# Reshaping a nanobody against a bacterial Hpt domain

Our target is a bacterial Hpt domain-containing protein.

Target sequence: MPRVTIDPDLADLVPGYLGNRRADVDRIGAALAVSDFATVRRLGHSMKGTGGGYGFDEITRLGGGIEDAALVTDADTVRALNSELAHYLAVVEVDYGAASVFPDRPS

Starting nanobody, numbered sequentially: EVQLQASGGGLVQAGGSLRLSCAASRSLSSFNSFGWYRQAPGKQRELVASIFIGDYTDYPDSVKGRFAISRDNAENTVYLQMNSLKPEDTAVYYCNTEDFSDREFWGQGTQVTVSS

In silico complex, binder last:
């Protein structure tokens, strides 16, 4: 089971973030059905960047691959990566690390 | 409800530099990402820089090494530093943002004109 450690300062955002990525799996499928590679590219680009920002390295990799495949209209590669994304999102487990062991701010 | 104000455009000679600013009406920490796009007459709008939560940045090859996106959370402002400008960089530049619900908000454009 993939396990990711995420900055606890992001903990309130992570469930919504992952839910939005599950919705992206469906959006990518719908865009492929009508050969809308511009939408696929945009969703892949956003996923690549937000994956890096949150610390989901696998989402970063898959988003970048989807973006790259969309740039060359490679629907088969987009579909394969989108299936891999759906599987990852179904099985990923998230742990939260300590953002600071000795906080320097008053509570 | 979110307002973005882009500024800093102008006329500059080839090889010159400009810095664009995008002031946000809310804290920058309220968003997943900011982007700069440009659109030349008769062309499609294209992405030229992205900055994401956690300060991850990305650029297309056409501007990589010449453009740099950054942000100042205290000023609620995102910047695009453009160096080694070329006439093909002439365009209207737009900033945008995406919130945590993936909704997009766009600023008005600022004209950048690079003369030879």
């Amino acid at each position: 089971m993939p396990r990711v450690t995420i900055d606890p300062d992001l903990a309130d955002l992570v469930p919504g973030y992952l839910g939005n990525r599950r919705a992206d799996v469906d959006r990518i499928g719908a865009a492929l059905a009508v050969s809308d590679f511009a939408t696929v590219r945009r969703l892949g680009h956003s996923m690549k960047g937000t994956g890096g920002g949150y610390g989901f390295d696998e989402i970063t990799r898959l988003g970048g691959g989807i973006e790259d495949a969309a740039l060359v209209t490679d629907a088969d590669t987009v579909r394969a990566l989108n299936s891999e994304l759906a599987h990852y999102l179904a099985v990923v487990e998230v742990d939260y690390g300590a953002a600071s062991v000795f906080p320097d701010r008053p509570s | 409800e979110v307002q973005l104000q882009a500024s800093g455009g102008g006329l500059v000679q080839a090889g010159g530099s400009l810095r664009l600013s995008c002031a946000a009406s809310r804290s920058l920490s309220s968003f997943n990402s900011f982007g700069w796009y440009r659109q030349a007459p008769g062309k499609q709008r294209e992405l030229v820089a992205s900055i994401f939560i956690g300060d991850y940045t990305d650029y297309p090859d056409s501007v990589k090494g010449r453009f740099a996106i950054s942000r100042d959370n205290a000023e609620n402002t995102v910047y695009l530093q453009m160096n080694s400008l070329k006439p093909e960089d002439t365009a209207v530049y737009y900033c945008n943002t995406e919130d945590f619900s993936d909704r997009e908000f766009w600023g008005q454009g600022t004209q950048v004109t690079v003369s030879s």

Every structure and binding effect here is a computed estimate, untested by experiment.

## G54Y

We begin in the binder's CDR2, where G54 only grazes the target's G53. Relative to the starting design, G54Y makes the predicted interaction much weaker. The mutant has no reliable pose, perhaps because a rigid ring fits poorly here. The starting design remains the current lead.

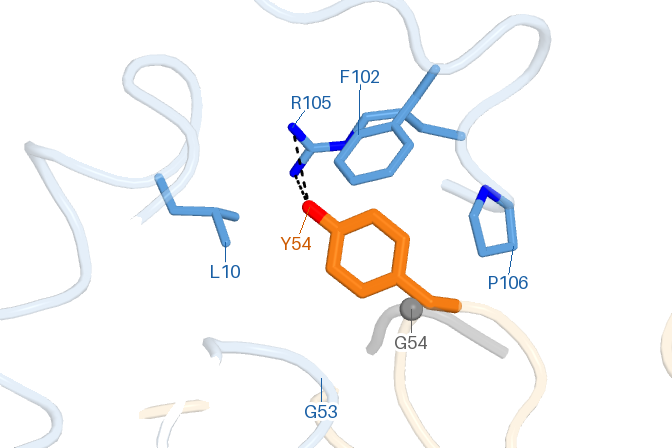
G54Y near the target's L10 and G53, with the old side chain gray, the new one orange and target residues blue. In every panel, a dashed line is a polar contact in that particular model; the text follows the consensus of the predictions, so the two can differ.

## F52G

The binder's F52, also in CDR2, lies against the target's S46, G49 and T50. Grafting F52G onto the current lead loosens its modeled grip. Glycine just brushes G49, and the binder's D58 stops packing against the target's H45. The ring probably covers helix surface that these small residues leave exposed, so we keep it.

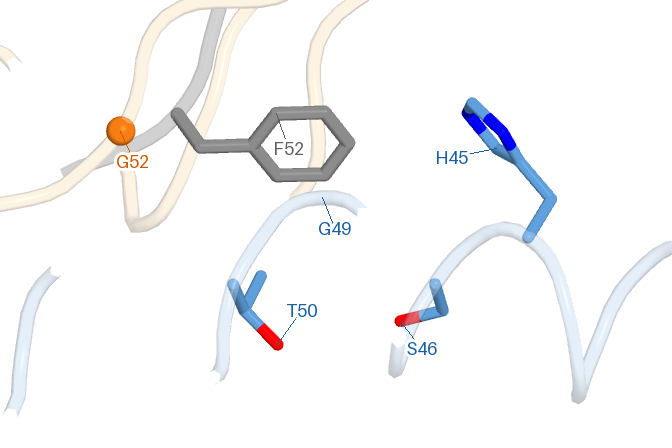
F52G beside the target's S46, G49 and T50.

## Y56V

Further along CDR2, Y56 rests on the target's G49. As a result of Y56V, predicted affinity increases, and this mutant becomes the current lead. Valine sits on the target's G52 instead, although the binder's D102 loses its packing against N20. A compact side chain may nestle better against this glycine-rich stretch.

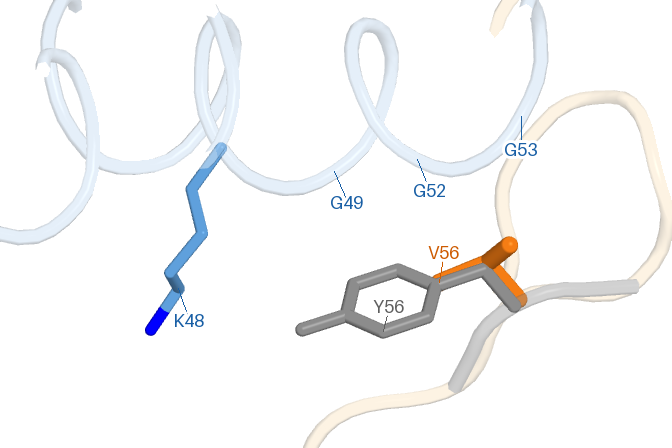
Y56V with the target's G49, G52 and G53.

## S50D+V56L+D102E

The binder's S50 hydrogen-bonds to the target's H45, V56 touches G52, and D102, in CDR3, forms a salt bridge with R21. The model says S50D+V56L+D102E greatly weakens the interface. With no dependable pose, we cannot single out a cause, and we carry none of these forward.

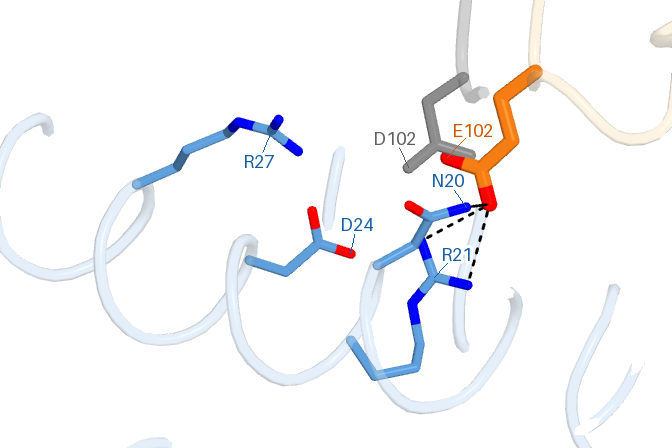
D102E among the target's N20, R21, D24 and R27.

## G54K+F100H+D102E

The binder's G54 skims the target's G53, F100 contacts L13 and makes a backbone hydrogen bond to N20, and D102 pairs with R21. G54K+F100H+D102E leaves us with a stronger predicted binder, now the current lead.

K54 packs against the target's G53 and D7, forming a salt bridge with the aspartate. H100 keeps L13 but loses the backbone bond, while E102 keeps R21 and reaches N20. Elsewhere, the binder's D58 gains a hydrogen bond to H45, and its N32 leaves T50. The new charge pair is a plausible explanation, but the mutations arrive together, so none gets individual credit.

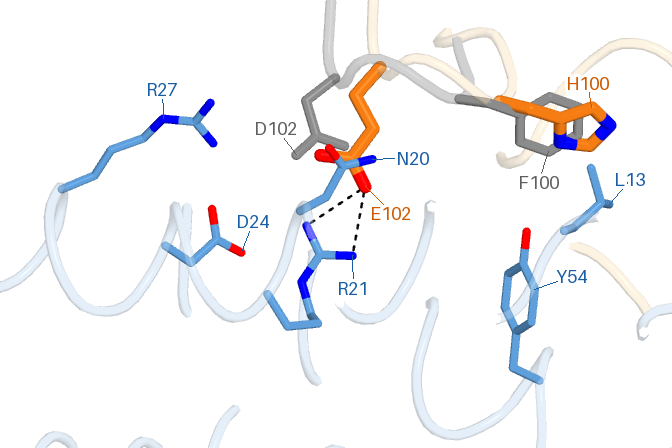
D102E and F100H with the target's L13, N20 and R21.

## E102K

The binder's E102 touches the target's N20 and pairs with R21, close to the like-charged D24. The E102K mutant's computed grip is looser than before. Lysine does bridge to D24, and the binder's H100 gains a backbone bond to N20, but the positive charge now sits near the target's R21 and R27. Those arginines seem to matter more, so glutamate stays.

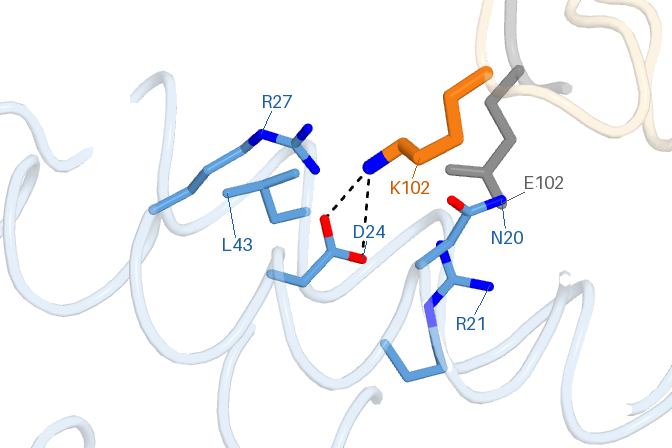
E102K facing the target's R21, D24 and R27.

## S50D+D58Y

Back in CDR2, S50 and D58 both hydrogen-bond to the target's H45. D58 also packs there and forms a salt bridge with K48, close to the target's acidic E67. Relative to the current lead, S50D+D58Y makes the predicted interaction stronger, and we adopt both mutations.

D50 keeps the hydrogen bond and adds packing against H45, while Y58 lies against H45 and K48. Broader contact and relief from E67's repulsion may outweigh the lost salt bridge. Notice that S50D appeared earlier in a much weaker prediction: a combination's outcome need not apply to each member.

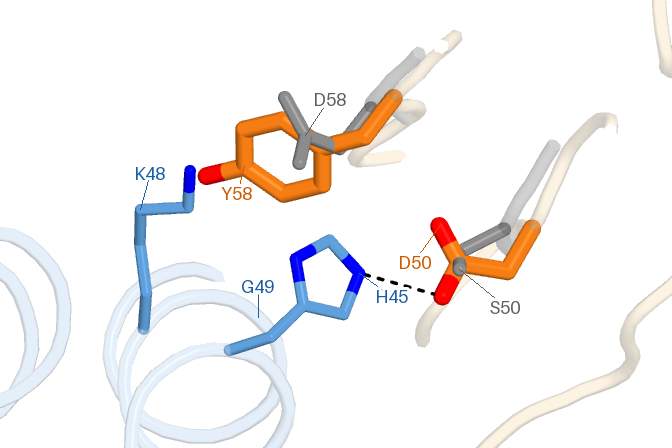
D58Y and S50D around the target's H45 and K48.

## N32S+D50A+F52I

In CDR1, N32 packs against and hydrogen-bonds to the target's Y54. The binder's D50 holds H45, and F52 covers S46, G49 and T50. Grafting N32S+D50A+F52I onto the current lead sharply loosens its predicted grip. No credible pose emerges, possibly because several supports shrink at once. We set it aside.

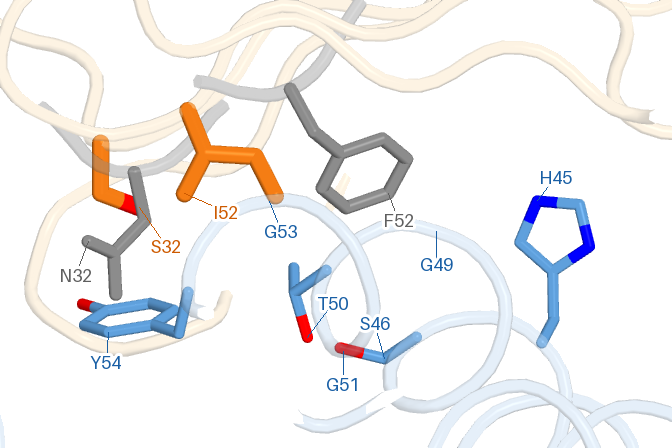
F52I and N32S near the target's S46, G49, T50 and Y54.

## Y58K+S101A+E102D

The binder's Y58 leans on the target's H45 and K48, S101 grazes N20, and E102 engages N20 and R21. With Y58K+S101A+E102D, computed affinity falls steeply, so the current lead stands.

A101 and D102 largely preserve their contacts, but K58 finds no lasting partner. CDR2 also shifts: D50, F52 and V56 lose packing against the target's H45, S46 and G52, respectively, despite new contacts from K54 to D9 and L10 and from V56 to G53. Losing the tyrosine is a likely cause, though we have not isolated it.

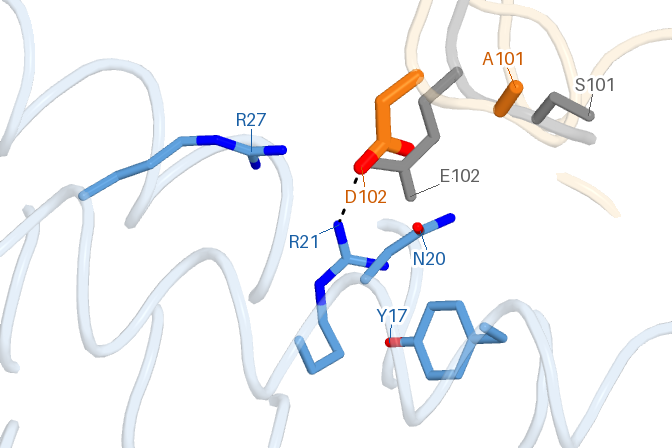
E102D and S101A beside the target's N20 and R21.

## D50Y+F52N

The binder's D50 and F52 meet the target between H45 and T50. The model says D50Y+F52N severely weakens the interface, and we discard it. The nanobody docks differently, with Y50 against the target's R27, A30 and A31, and both new residues hydrogen-bonded to D36. These contacts apparently cannot replace the original site.

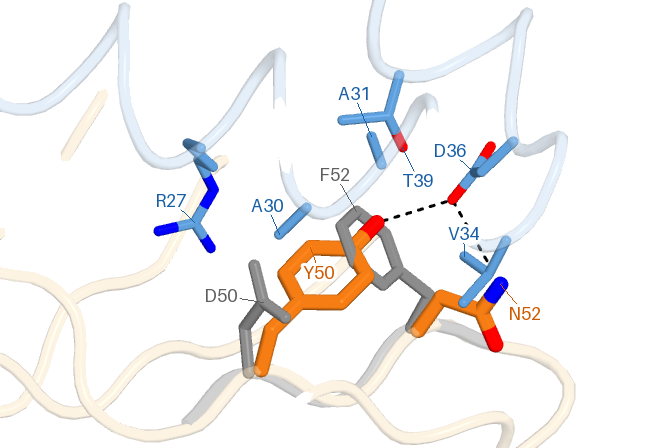
D50Y and F52N near the target's R27, A30, A31 and D36, with the old binder laid onto the new pose.

## F52D+K54L+Y58N

The binder's F52 covers the target's S46, G49 and T50, K54 engages D7 and G53, and Y58 contacts H45 and K48. F52D+K54L+Y58N leaves a far weaker predicted binder, so we move on without it. Its placement is uncertain, and removing both rings along with the positive charge may simply cost too much.

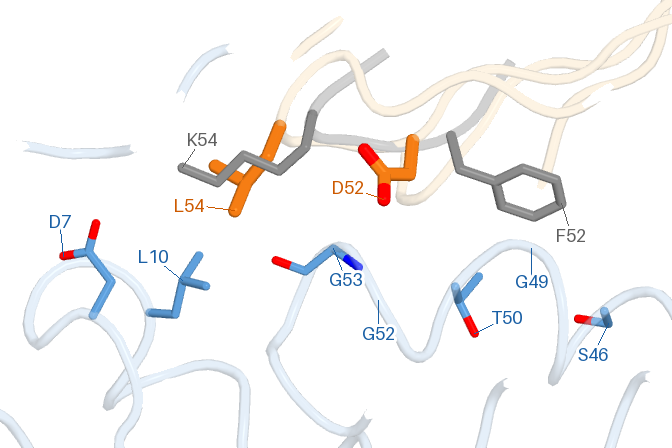
F52D and K54L with the target's D7, S46, G49, T50 and G53.

## K54G+E102G

The binder's K54 and E102 form salt bridges with the target's D7 and R21, respectively. The K54G+E102G mutant's modeled grip is much looser than before. G54 merely skims the target's G53, G102 makes no consistent contact, and the binder's I53 loses L10. This suggests that at least one of the charged side chains matters, and we retain both.

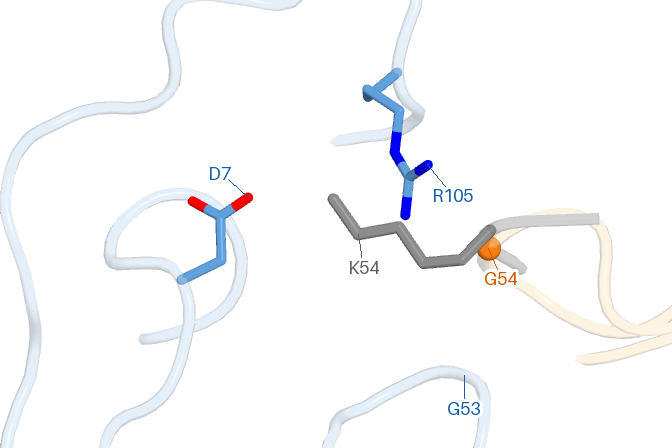
K54G near the target's D7 and G53.

## D50T+I53S

The binder's D50 bonds to the target's H45, while I53 packs against L10, G53 and Y54. Relative to the current lead, D50T+I53S makes the predicted interaction far weaker, and we drop it. There is no trustworthy pose. Serine probably cannot replace isoleucine's hydrophobic packing, but threonine could also be responsible.

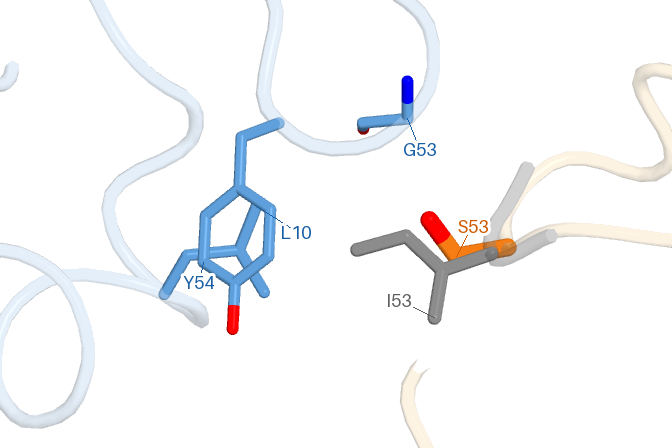
I53S by the target's L10, G53 and Y54, with the mutant laid onto the earlier pose.

## D50G

Now the binder's D50, partner of the target's H45, changes alone. Introducing D50G greatly loosens the predicted grip, so aspartate stays. Glycine loses steady contact, and the binder's N32, F52 and Y58 lose packing against the target's Y54, S46 and K48, respectively. The bond to H45 may help seat the whole surface.

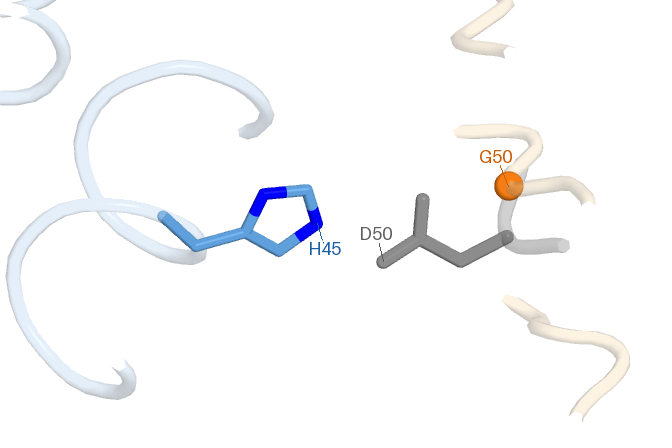
D50G opposite the target's H45.

## D50L

Again we take the binder's D50, which packs against and hydrogen-bonds to the target's H45. As a result of D50L, predicted affinity drops sharply, and the current lead stands. The model finds no convincing pose. Leucine is roughly aspartate's shape but its side chain cannot hydrogen-bond, suggesting that this position needs polarity.

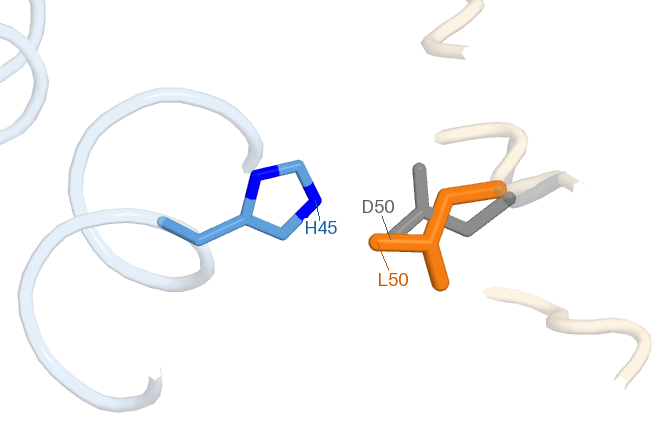
D50L at the target's H45, with the mutant laid onto the earlier pose.

## V56S+E102S

The binder's V56 rests on the target's G52, and E102 meets N20 and R21. The model says V56S+E102S weakens the interface substantially, so we keep neither mutation. The pose is unresolved, and lost hydrophobic contact, lost charge or both could explain it.

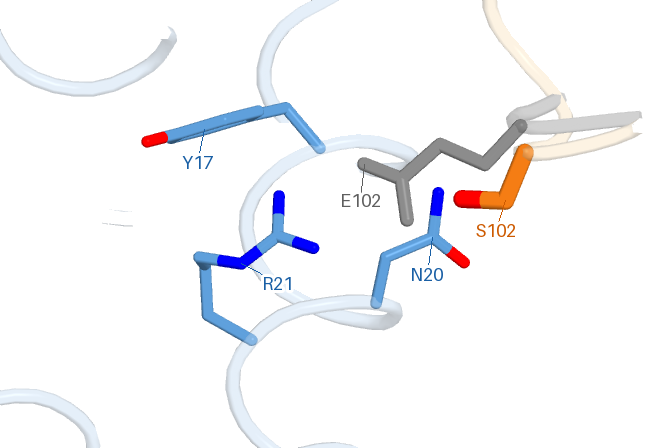
E102S near the target's N20 and R21, with the mutant laid onto the earlier pose.

## What this target wants

Our best design carries S50D+G54K+Y56V+D58Y+F100H+D102E. It has a confidently modeled interface and is predicted to bind far better than the starting nanobody.

Final sequence: EVQLQASGGGLVQAGGSLRLSCAASRSLSSFNSFGWYRQAPGKQRELVADIFIKDVTYYPDSVKGRFAISRDNAENTVYLQMNSLKPEDTAVYYCNTEDHSEREFWGQGTQVTVSS

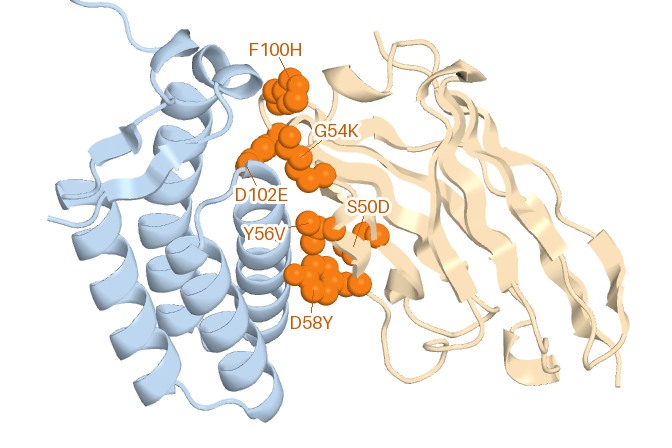
The final complex, with the target pale blue, the binder pale orange and the mutated side chains as orange spheres.

The predictions favor an interface built around CDR2. The best-supported choices are a small hydrogen-bonding residue at binder position 50 for the target's H45, an aromatic ring at 52 over S46, G49 and T50, a compact valine at 56 against G52, and an acid at CDR3 position 102 for R21.

Evidence from combined mutations also favors a hydrophobic residue at binder position 53 for the target's L10 and Y54, lysine at 54 for D7, and tyrosine at 58 for H45 and K48, paired with aspartate at 50. The binder's N32, framework L47 and H100 add contacts with the target's Y54, H45 and L13, though their individual value is unknown.

On the binder, the predictions argue against glycine or leucine at 50, stripping the ring from 52, tyrosine at 54 and a positive charge at 102.